Substitutions in a nanobody designed against a Chloroflexota N-acetyltransferase domain-containing protein

The starting design was a 126-residue nanobody (VHH) that had no well-defined position on its target, an N-acetyltransferase domain-containing protein from Chloroflexota. All structures and binding effects described here were computed rather than measured. Residues are numbered sequentially along each chain, not by an antibody scheme.

Target: MSTITVRPAAVTDLPALQALDRTDTTEFVWQFSLANDESHLGASFERVRLPRPARLLPMHSLSQLADDAALRALFILAELDEKPCGYLVLGRVHGSMAGLVSDLAVDRSLRRQGIGSALLSAARDWSAKAGIERMLVETHPKNDPAICFCRRNGLAFSGLLDQHYPGLNTALFFGVNLR

Starting nanobody: QVQLQESGGGLVQAGGSLRLSCAASERDISEFTTGWFRQGPGKEREFAAAIGRGSGTTYYADSVKGRFTISRDNDKNTVYLQMNSLKPDDTAVYYCAASNRYIIGNNTKPRWFDYWGQGTQVTVSS

In silico complex, binder last:
């Protein structure tokens, strides 16, 4: 039986993390609608099926991982049978008791084995001990697999930031209270 | 940087029980996954039991499952191994070990542990 371990990442791990296949495909996306009139403000997302599966590319460059690692509060990786297979990066939200998972990846060939959930569980434990009161995960509306993953792991839709990404796309946030 | 000291080993007759203790100092034991390994005469060091960092999930080798129980007392900064229904094959030096890793399974490897105690001898006579 394969064993998953989660440990702190080091600079020497970066070549293995750069070798991960961080791509995915999706059959669904979430379409954003904003209601903004005189008496009502609202935002909604609707899950819609694509006519053909679409390819998902990673949101963050691997050079950004190398550059930002020293500034982040938590950088952990997962190993399957001692081989690096995924990672998670979490930072503190300035002026808040929240932590934000800004990157979470599992090698495409190794998904659906609990690796992502193991990384998230370790981040929850670390965050609680670090005095973080709420853990958030950022994702893109096109990334239905990530949204489903968040929901399966007990995270609830917590908010959005309109026009956050290039092309003015909306960011989604899923969260869980740790206190 | 955590220091580990085992105690509680000794001679016991088959079918008997022993309780091993692993006292930690310098750091809180709850910051680590803690495990017990054992090395019998002429054998490699092998996994017996572990208690995980964070959640405190417990893991056991098949050879000890149902007979051994690992537990942690954070107030005493100590991890225990309760060994029941002991067999002559359980004769070994038992080592306490600690790891920065969060998730350990039933196939836990010694190389995943960074800190080790000196070991305590358990001898089970027939």
């Amino acid at each position: 039986m394969s064993t998953i371990t989660v440990r702190p990442a080091a600079v020497t791990d970066l070549p293995a993390l750069q070798a991960l296949d961080r791509t995915d495909t999706t059959e669904f996306v979430w379409q954003f609608s904003l209601a903004n009139d005189e008496s009502h403000l609202g935002a909604s997302f609707e899950r819609v099926r694509l006519p053909r599966p679409a390819r998902l590319l990673p949101m963050h460059s691997l050079s950004q991982l190398a550059d930002d690692a020293a500034l982040r509060a938590l950088f952990i990786l997962a190993e399957l049978d001692e081989k690096p297979c995924g990672y998670l990066v979490l930072g503190r939200v300035h002026g808040s008791m929240a932590g934000l998972v800004s990157d979470l990846a599992v090698d495409r060939s190794l998904r659906r084995q609990g690796i992502g959930s193991a990384l998230l569980s370790a981040a929850r434990d670390w965050s609680a001990k670090a005095g973080i009161e709420r853990m958030l995960v950022e994702t893109h509306p096109k990334n239905d697999p990530a949204i489903c993953f968040c929901r399966r792991n007990g995270l609830a839709f917590s908010g959005l930031l309109d026009q956050h990404y290039p092309g003015l796309n909306t960011a989604l946030f899923f969260g869980v209270n740790l206190r | 940087q955590v220091q580990l000291q085992e105690s509680g080993g000794g001679l016991v007759q088959a079918g008997g029980s022993l309780r091993l203790s692993c006292a930690a100092s310098e750091r809180d034991i709850s910051e680590f996954t803690t495990g017990w390994f054992r090395q019998g005469p002429g054998k490699e060091r092998e996994f017996a039991a572990a208690i995980g960092r964070g959640s405190g999930t417990t893991y056991y080798a098949d050879s000890v499952k149902g007979r051994f129980t690992i537990s942690r007392d954070n107030d005493k900064n100590t991890v225990y191994l309760q060994m029941n229904s002991l067999k002559p094959d359980d004769t070994a030096v038992y080592y306490c070990a600690a790891s920065n890793r969060y998730i350990i399974g039933n196939n836990t490897k010694p190389r995943w542990f960074d800190y080790w105690g000196q070991g305590t001898q358990v001898t089970v006579s027939s």

Each design was compared with the incumbent, the best design up to that point. The first, Y102T in CDR3, underperformed the starting design in silico. It replaced a large aromatic side chain with a small, β-branched one, but neither version docked convincingly, so no particular contact accounted for the difference.

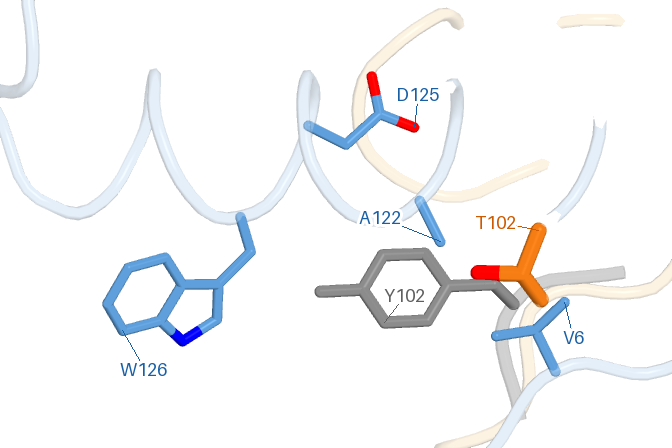
Y102T near target Val6, Ala122, Asp125 and Trp126, with the old side chain in gray, the new one in orange and target residues in blue. The close-ups each come from a single predicted structure, whose polar contacts are dashed; the discussion ignores those that don't recur across predictions.

Y102R/G105L/W112L was predicted to be deleterious. It removed two aromatic groups from CDR3 and added bulk at a flexible glycine. The pose remained uncertain, and the three effects could not be separated.

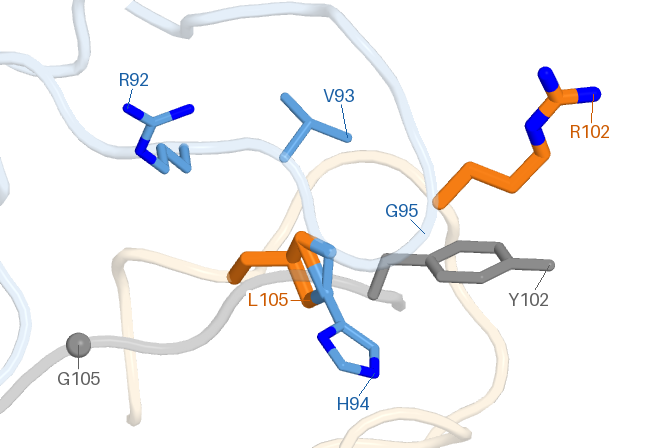
Y102R and G105L with target Arg92, Val93, His94 and Gly95, the old binder overlaid on the new pose.

For N100G, also in CDR3, the predicted effect was positive, and this design became the incumbent. The nanobody now had a defined pose, although Gly100 itself made no consistent contact with the target. The backbone freedom of glycine may have let the loop adopt a suitable shape. Binder Tyr102 and Ile104 formed main-chain hydrogen bonds with Val6 and Ile4, respectively, in the target's N-terminal strand.

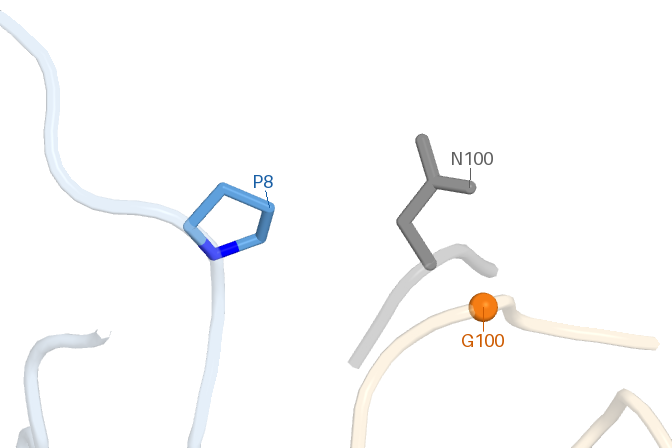
N100G beside target Pro8.

E31I/Y102R/W112Y was predicted to be strongly deleterious and left the pose uncertain. In the incumbent, CDR1 Glu31 had grazed target Lys129, and binder Trp112 had rested on target Thr3, Thr5 and Glu82. Binder Tyr102 had lain against target Val6, Ala122 and Asp125, also hydrogen-bonding to the aspartate. Arginine may have suited this partly nonpolar site poorly, but the loss could not be assigned to one substitution.

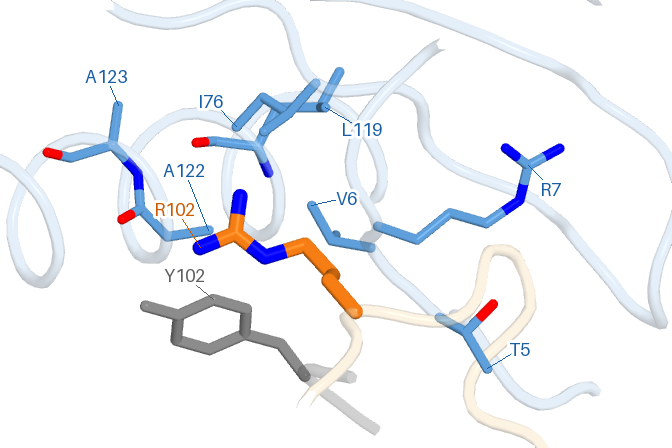
Y102R overlaid on the earlier design's pose, among target residues including Thr5, Val6, Arg7 and Ala122.

G54P/Y102F/K109Y underperformed by a wide margin in silico, with no reliable docking. CDR2 Gly54 and CDR3 Lys109 had only brushed target Asp125 and Glu82, respectively. Phenylalanine kept the ring of binder Tyr102 but lacked its hydroxyl, the likely partner of Asp125. Backbone restriction by proline or removal of the lysine charge could also have been responsible.

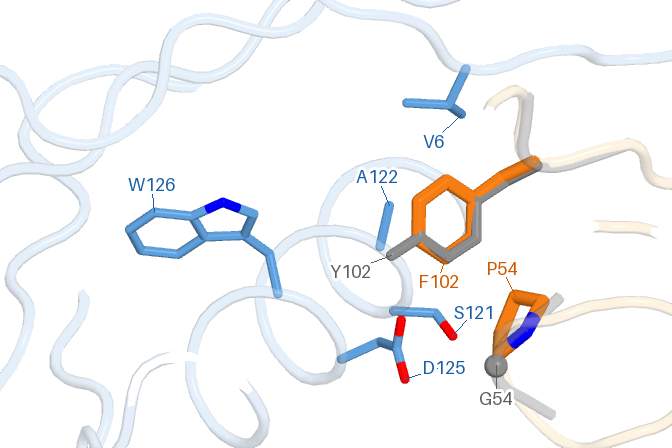
Y102F and G54P with target Val6, Ser121, Ala122, Asp125 and Trp126.

Y102V alone had a large negative predicted effect, and the defined pose was lost. Valine is hydrophobic but short and cannot hydrogen-bond through its side chain. It probably could not span the gap between the target's strand at Val6 and its helix at Ala122 and Asp125, as tyrosine had.

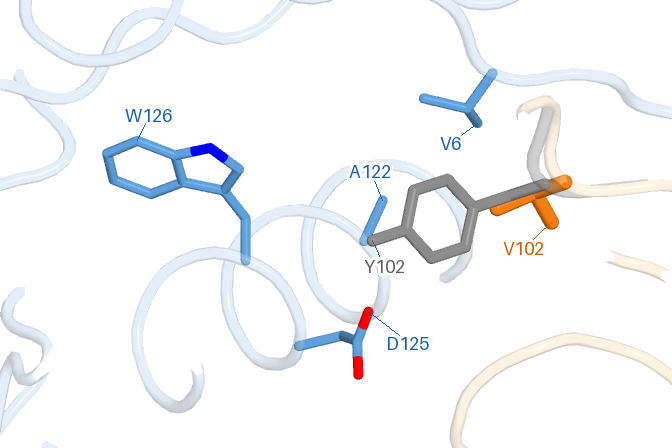
Y102V overlaid on the earlier design's pose, with target Val6, Ala122, Asp125 and Trp126.

The single substitution W112Y was predicted to be highly deleterious. The binder's indole had covered target Thr3, Thr5 and Glu82, whereas the tyrosine design found no settled position. Aromatic character alone was apparently insufficient, perhaps because this patch needed the broader face of tryptophan.

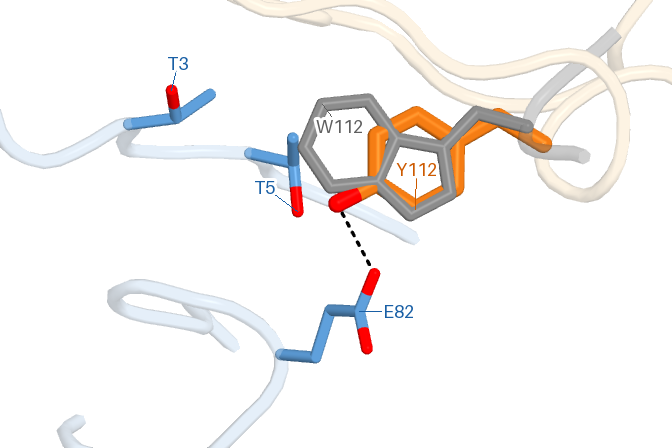
W112Y near target Thr3, Thr5 and Glu82.

With R101Y, the predicted effect was sharply negative and the pose became indeterminate. Binder Arg101 had formed a salt bridge with target Glu79 while lying against target Arg7. Tyrosine removed both the like-charge pairing and the salt bridge, and the result suggested that the bridge was worth more than any repulsion cost.

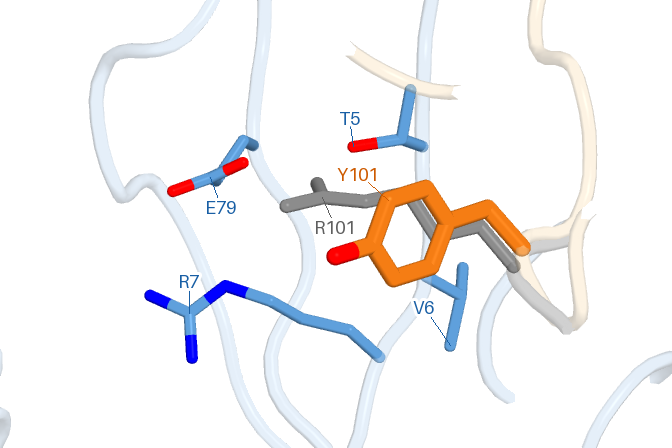
R101Y overlaid on the earlier design's pose, with target Thr5, Val6, Arg7 and Glu79.

I103L fell far below the incumbent in silico and no longer docked clearly. Binder Ile103 had leaned on target Thr5, a modest contact that did not explain so large an effect. One possibility is that β-branching helped keep the loop extended between the hydrogen-bonded residues 102 and 104.

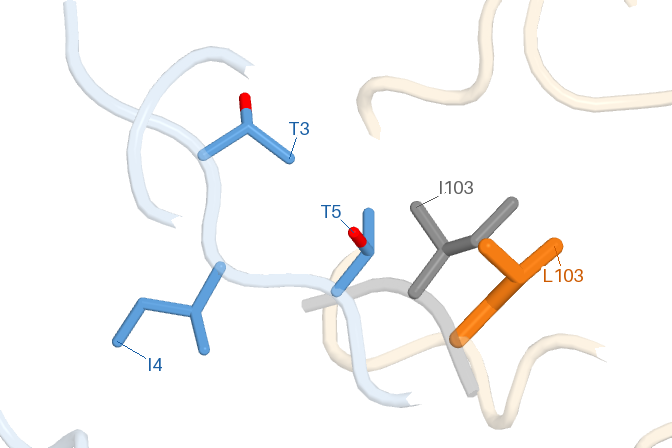
I103L alongside target Thr3, Ile4 and Thr5.

G105L, now tested alone, was predicted to be severely deleterious. Binder Gly105 had made only glancing contact with target Ser2 and Thr3, yet its replacement unsettled the pose. Leucine may have crowded the end of the strand or disfavored a backbone turn available to glycine.

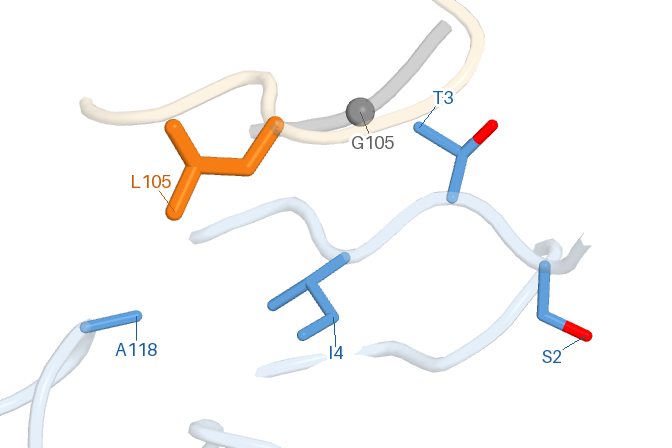
G105L with target Ser2, Thr3, Ile4 and Ala118.

I104E was predicted to be neutral and was not carried forward. The main-chain hydrogen bond to target Ile4 survived, while side-chain packing shifted from Ile4 to target Ala118. Binder Trp112 also gained a hydrogen bond to target Glu82. Tolerance of a charge suggested that position 104 contributed mainly through its backbone.

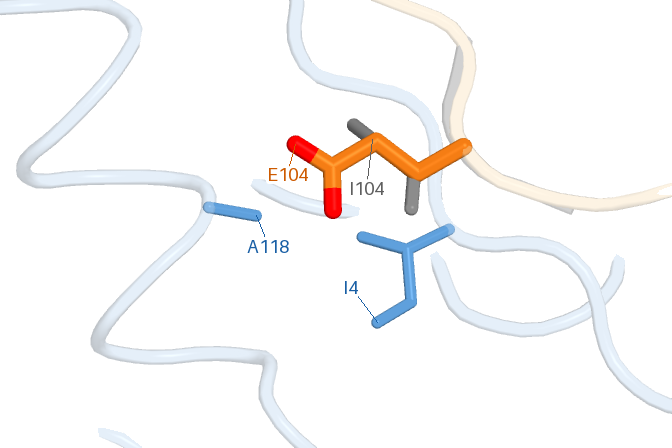
I104E near target Ile4 and Ala118.

E31D outperformed the incumbent in silico and replaced it. Whereas glutamate had only skimmed target Lys129, the shorter aspartate formed a salt bridge with it, presumably because its carboxylate was better placed. A close like-charge approach between binder Arg53 and Lys129 also disappeared, which may have helped.

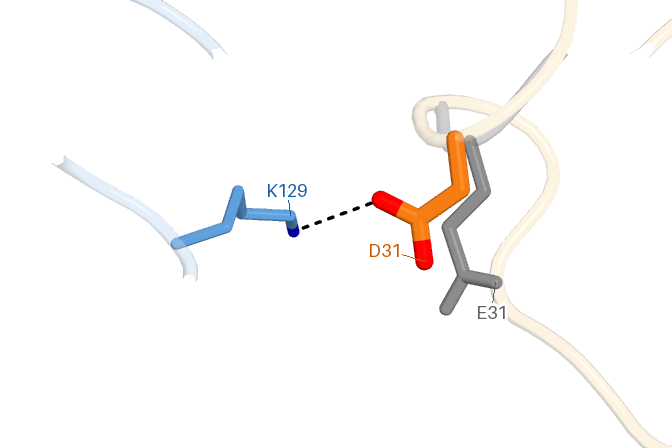
E31D and target Lys129.

D28P, also in CDR1, had essentially no predicted effect and was not retained. The faint contact of binder Asp28 with target Lys129 was lost, and binder Arg53 again approached the lysine. Asp28 therefore seemed dispensable, at least with Asp31 present.

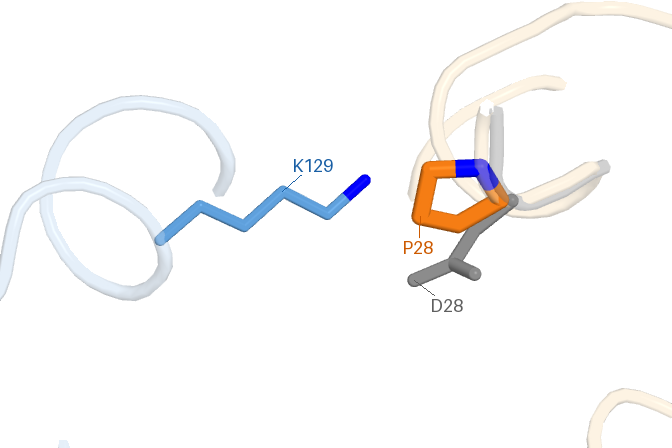
D28P and target Lys129.

S55T/T108I/R111S was predicted to be beneficial and became the incumbent. In CDR2, Thr55 lightly touched target Ser121, where serine had made no lasting contact, while binder position 108 engaged the target neither before nor after. Binder Arg111 had formed a salt bridge with target Glu82. Ser111 only grazed that residue, and binder Lys109 took over the bridge. Binder Arg101 gained packing against target Thr5 as Ile103 lost it. This rearrangement may have underlain the gain, but no substitution was tested alone.

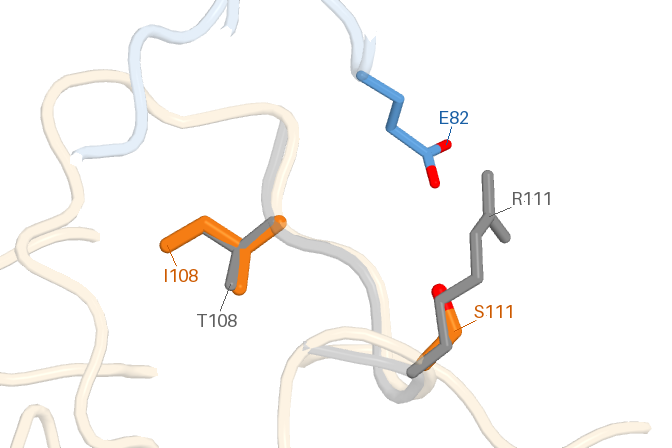
R111S and T108I with target Glu82.

I104M performed on a par with the incumbent in silico and was not kept. Methionine preserved the main-chain hydrogen bond and packing with target Ile4 and also reached target Ala118, while binder Ile103 regained contact with target Thr5. As with glutamate, reaching Ala118 brought no predicted advantage, consistent with a chiefly backbone role for position 104.

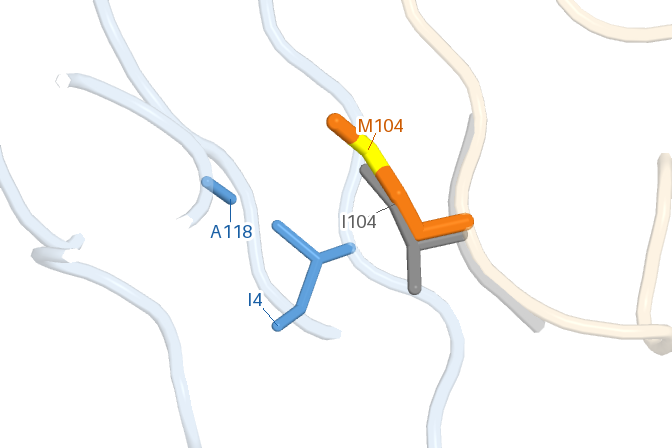
I104M near target Ile4 and Ala118.

The best design overall carried E31D/S55T/N100G/T108I/R111S. It far outperformed the starting design in silico and had a confidently predicted interface.

Final nanobody: QVQLQESGGGLVQAGGSLRLSCAASERDISDFTTGWFRQGPGKEREFAAAIGRGTGTTYYADSVKGRFTISRDNDKNTVYLQMNSLKPDDTAVYYCAASGRYIIGNNIKPSWFDYWGQGTQVTVSS

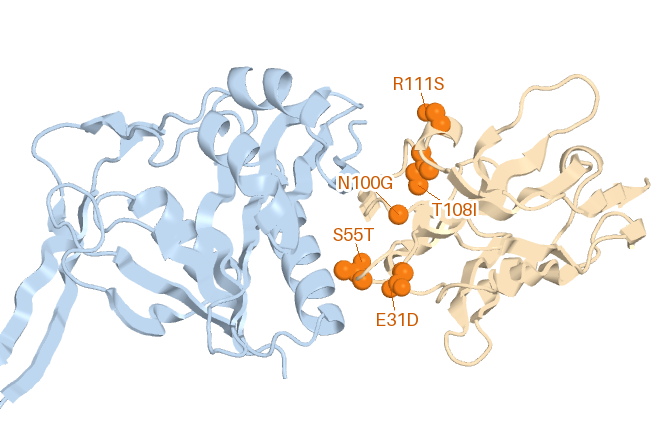
The final complex, with the target in pale blue, the binder in pale orange and side chains that differ from the start as orange spheres.

On this target, the predictions favored a CDR3 running along the N-terminal strand, with main-chain hydrogen bonds from binder positions 102 and 104 to target Val6 and Ile4, supplemented by a hydrogen bond from binder Asn107 to target Thr3. They favored tyrosine at 102 to reach target Ala122 and Asp125, and tryptophan at 112 to cover target Thr3, Thr5 and Glu82. Complementary charges surrounded this core: binder Arg101 paired with target Glu79, binder Lys109 with target Glu82, and binder Asp31 with target Lys129, which also hydrogen-bonded to binder Ser30. Like-charge approaches of binder Arg101 to target Arg7 and binder Arg53 to target Lys129 were present in the final model and apparently tolerable.

Glycine was preferred at binder positions 100 and 105 and isoleucine at 103, probably for loop shape, whereas position 104 accepted glutamate or methionine and position 28 accepted proline. The predictions argued against shrinking the aromatic side chains at 102 and 112, removing the charge at 101, adding bulk at 105, and even exchanging isoleucine for leucine at 103.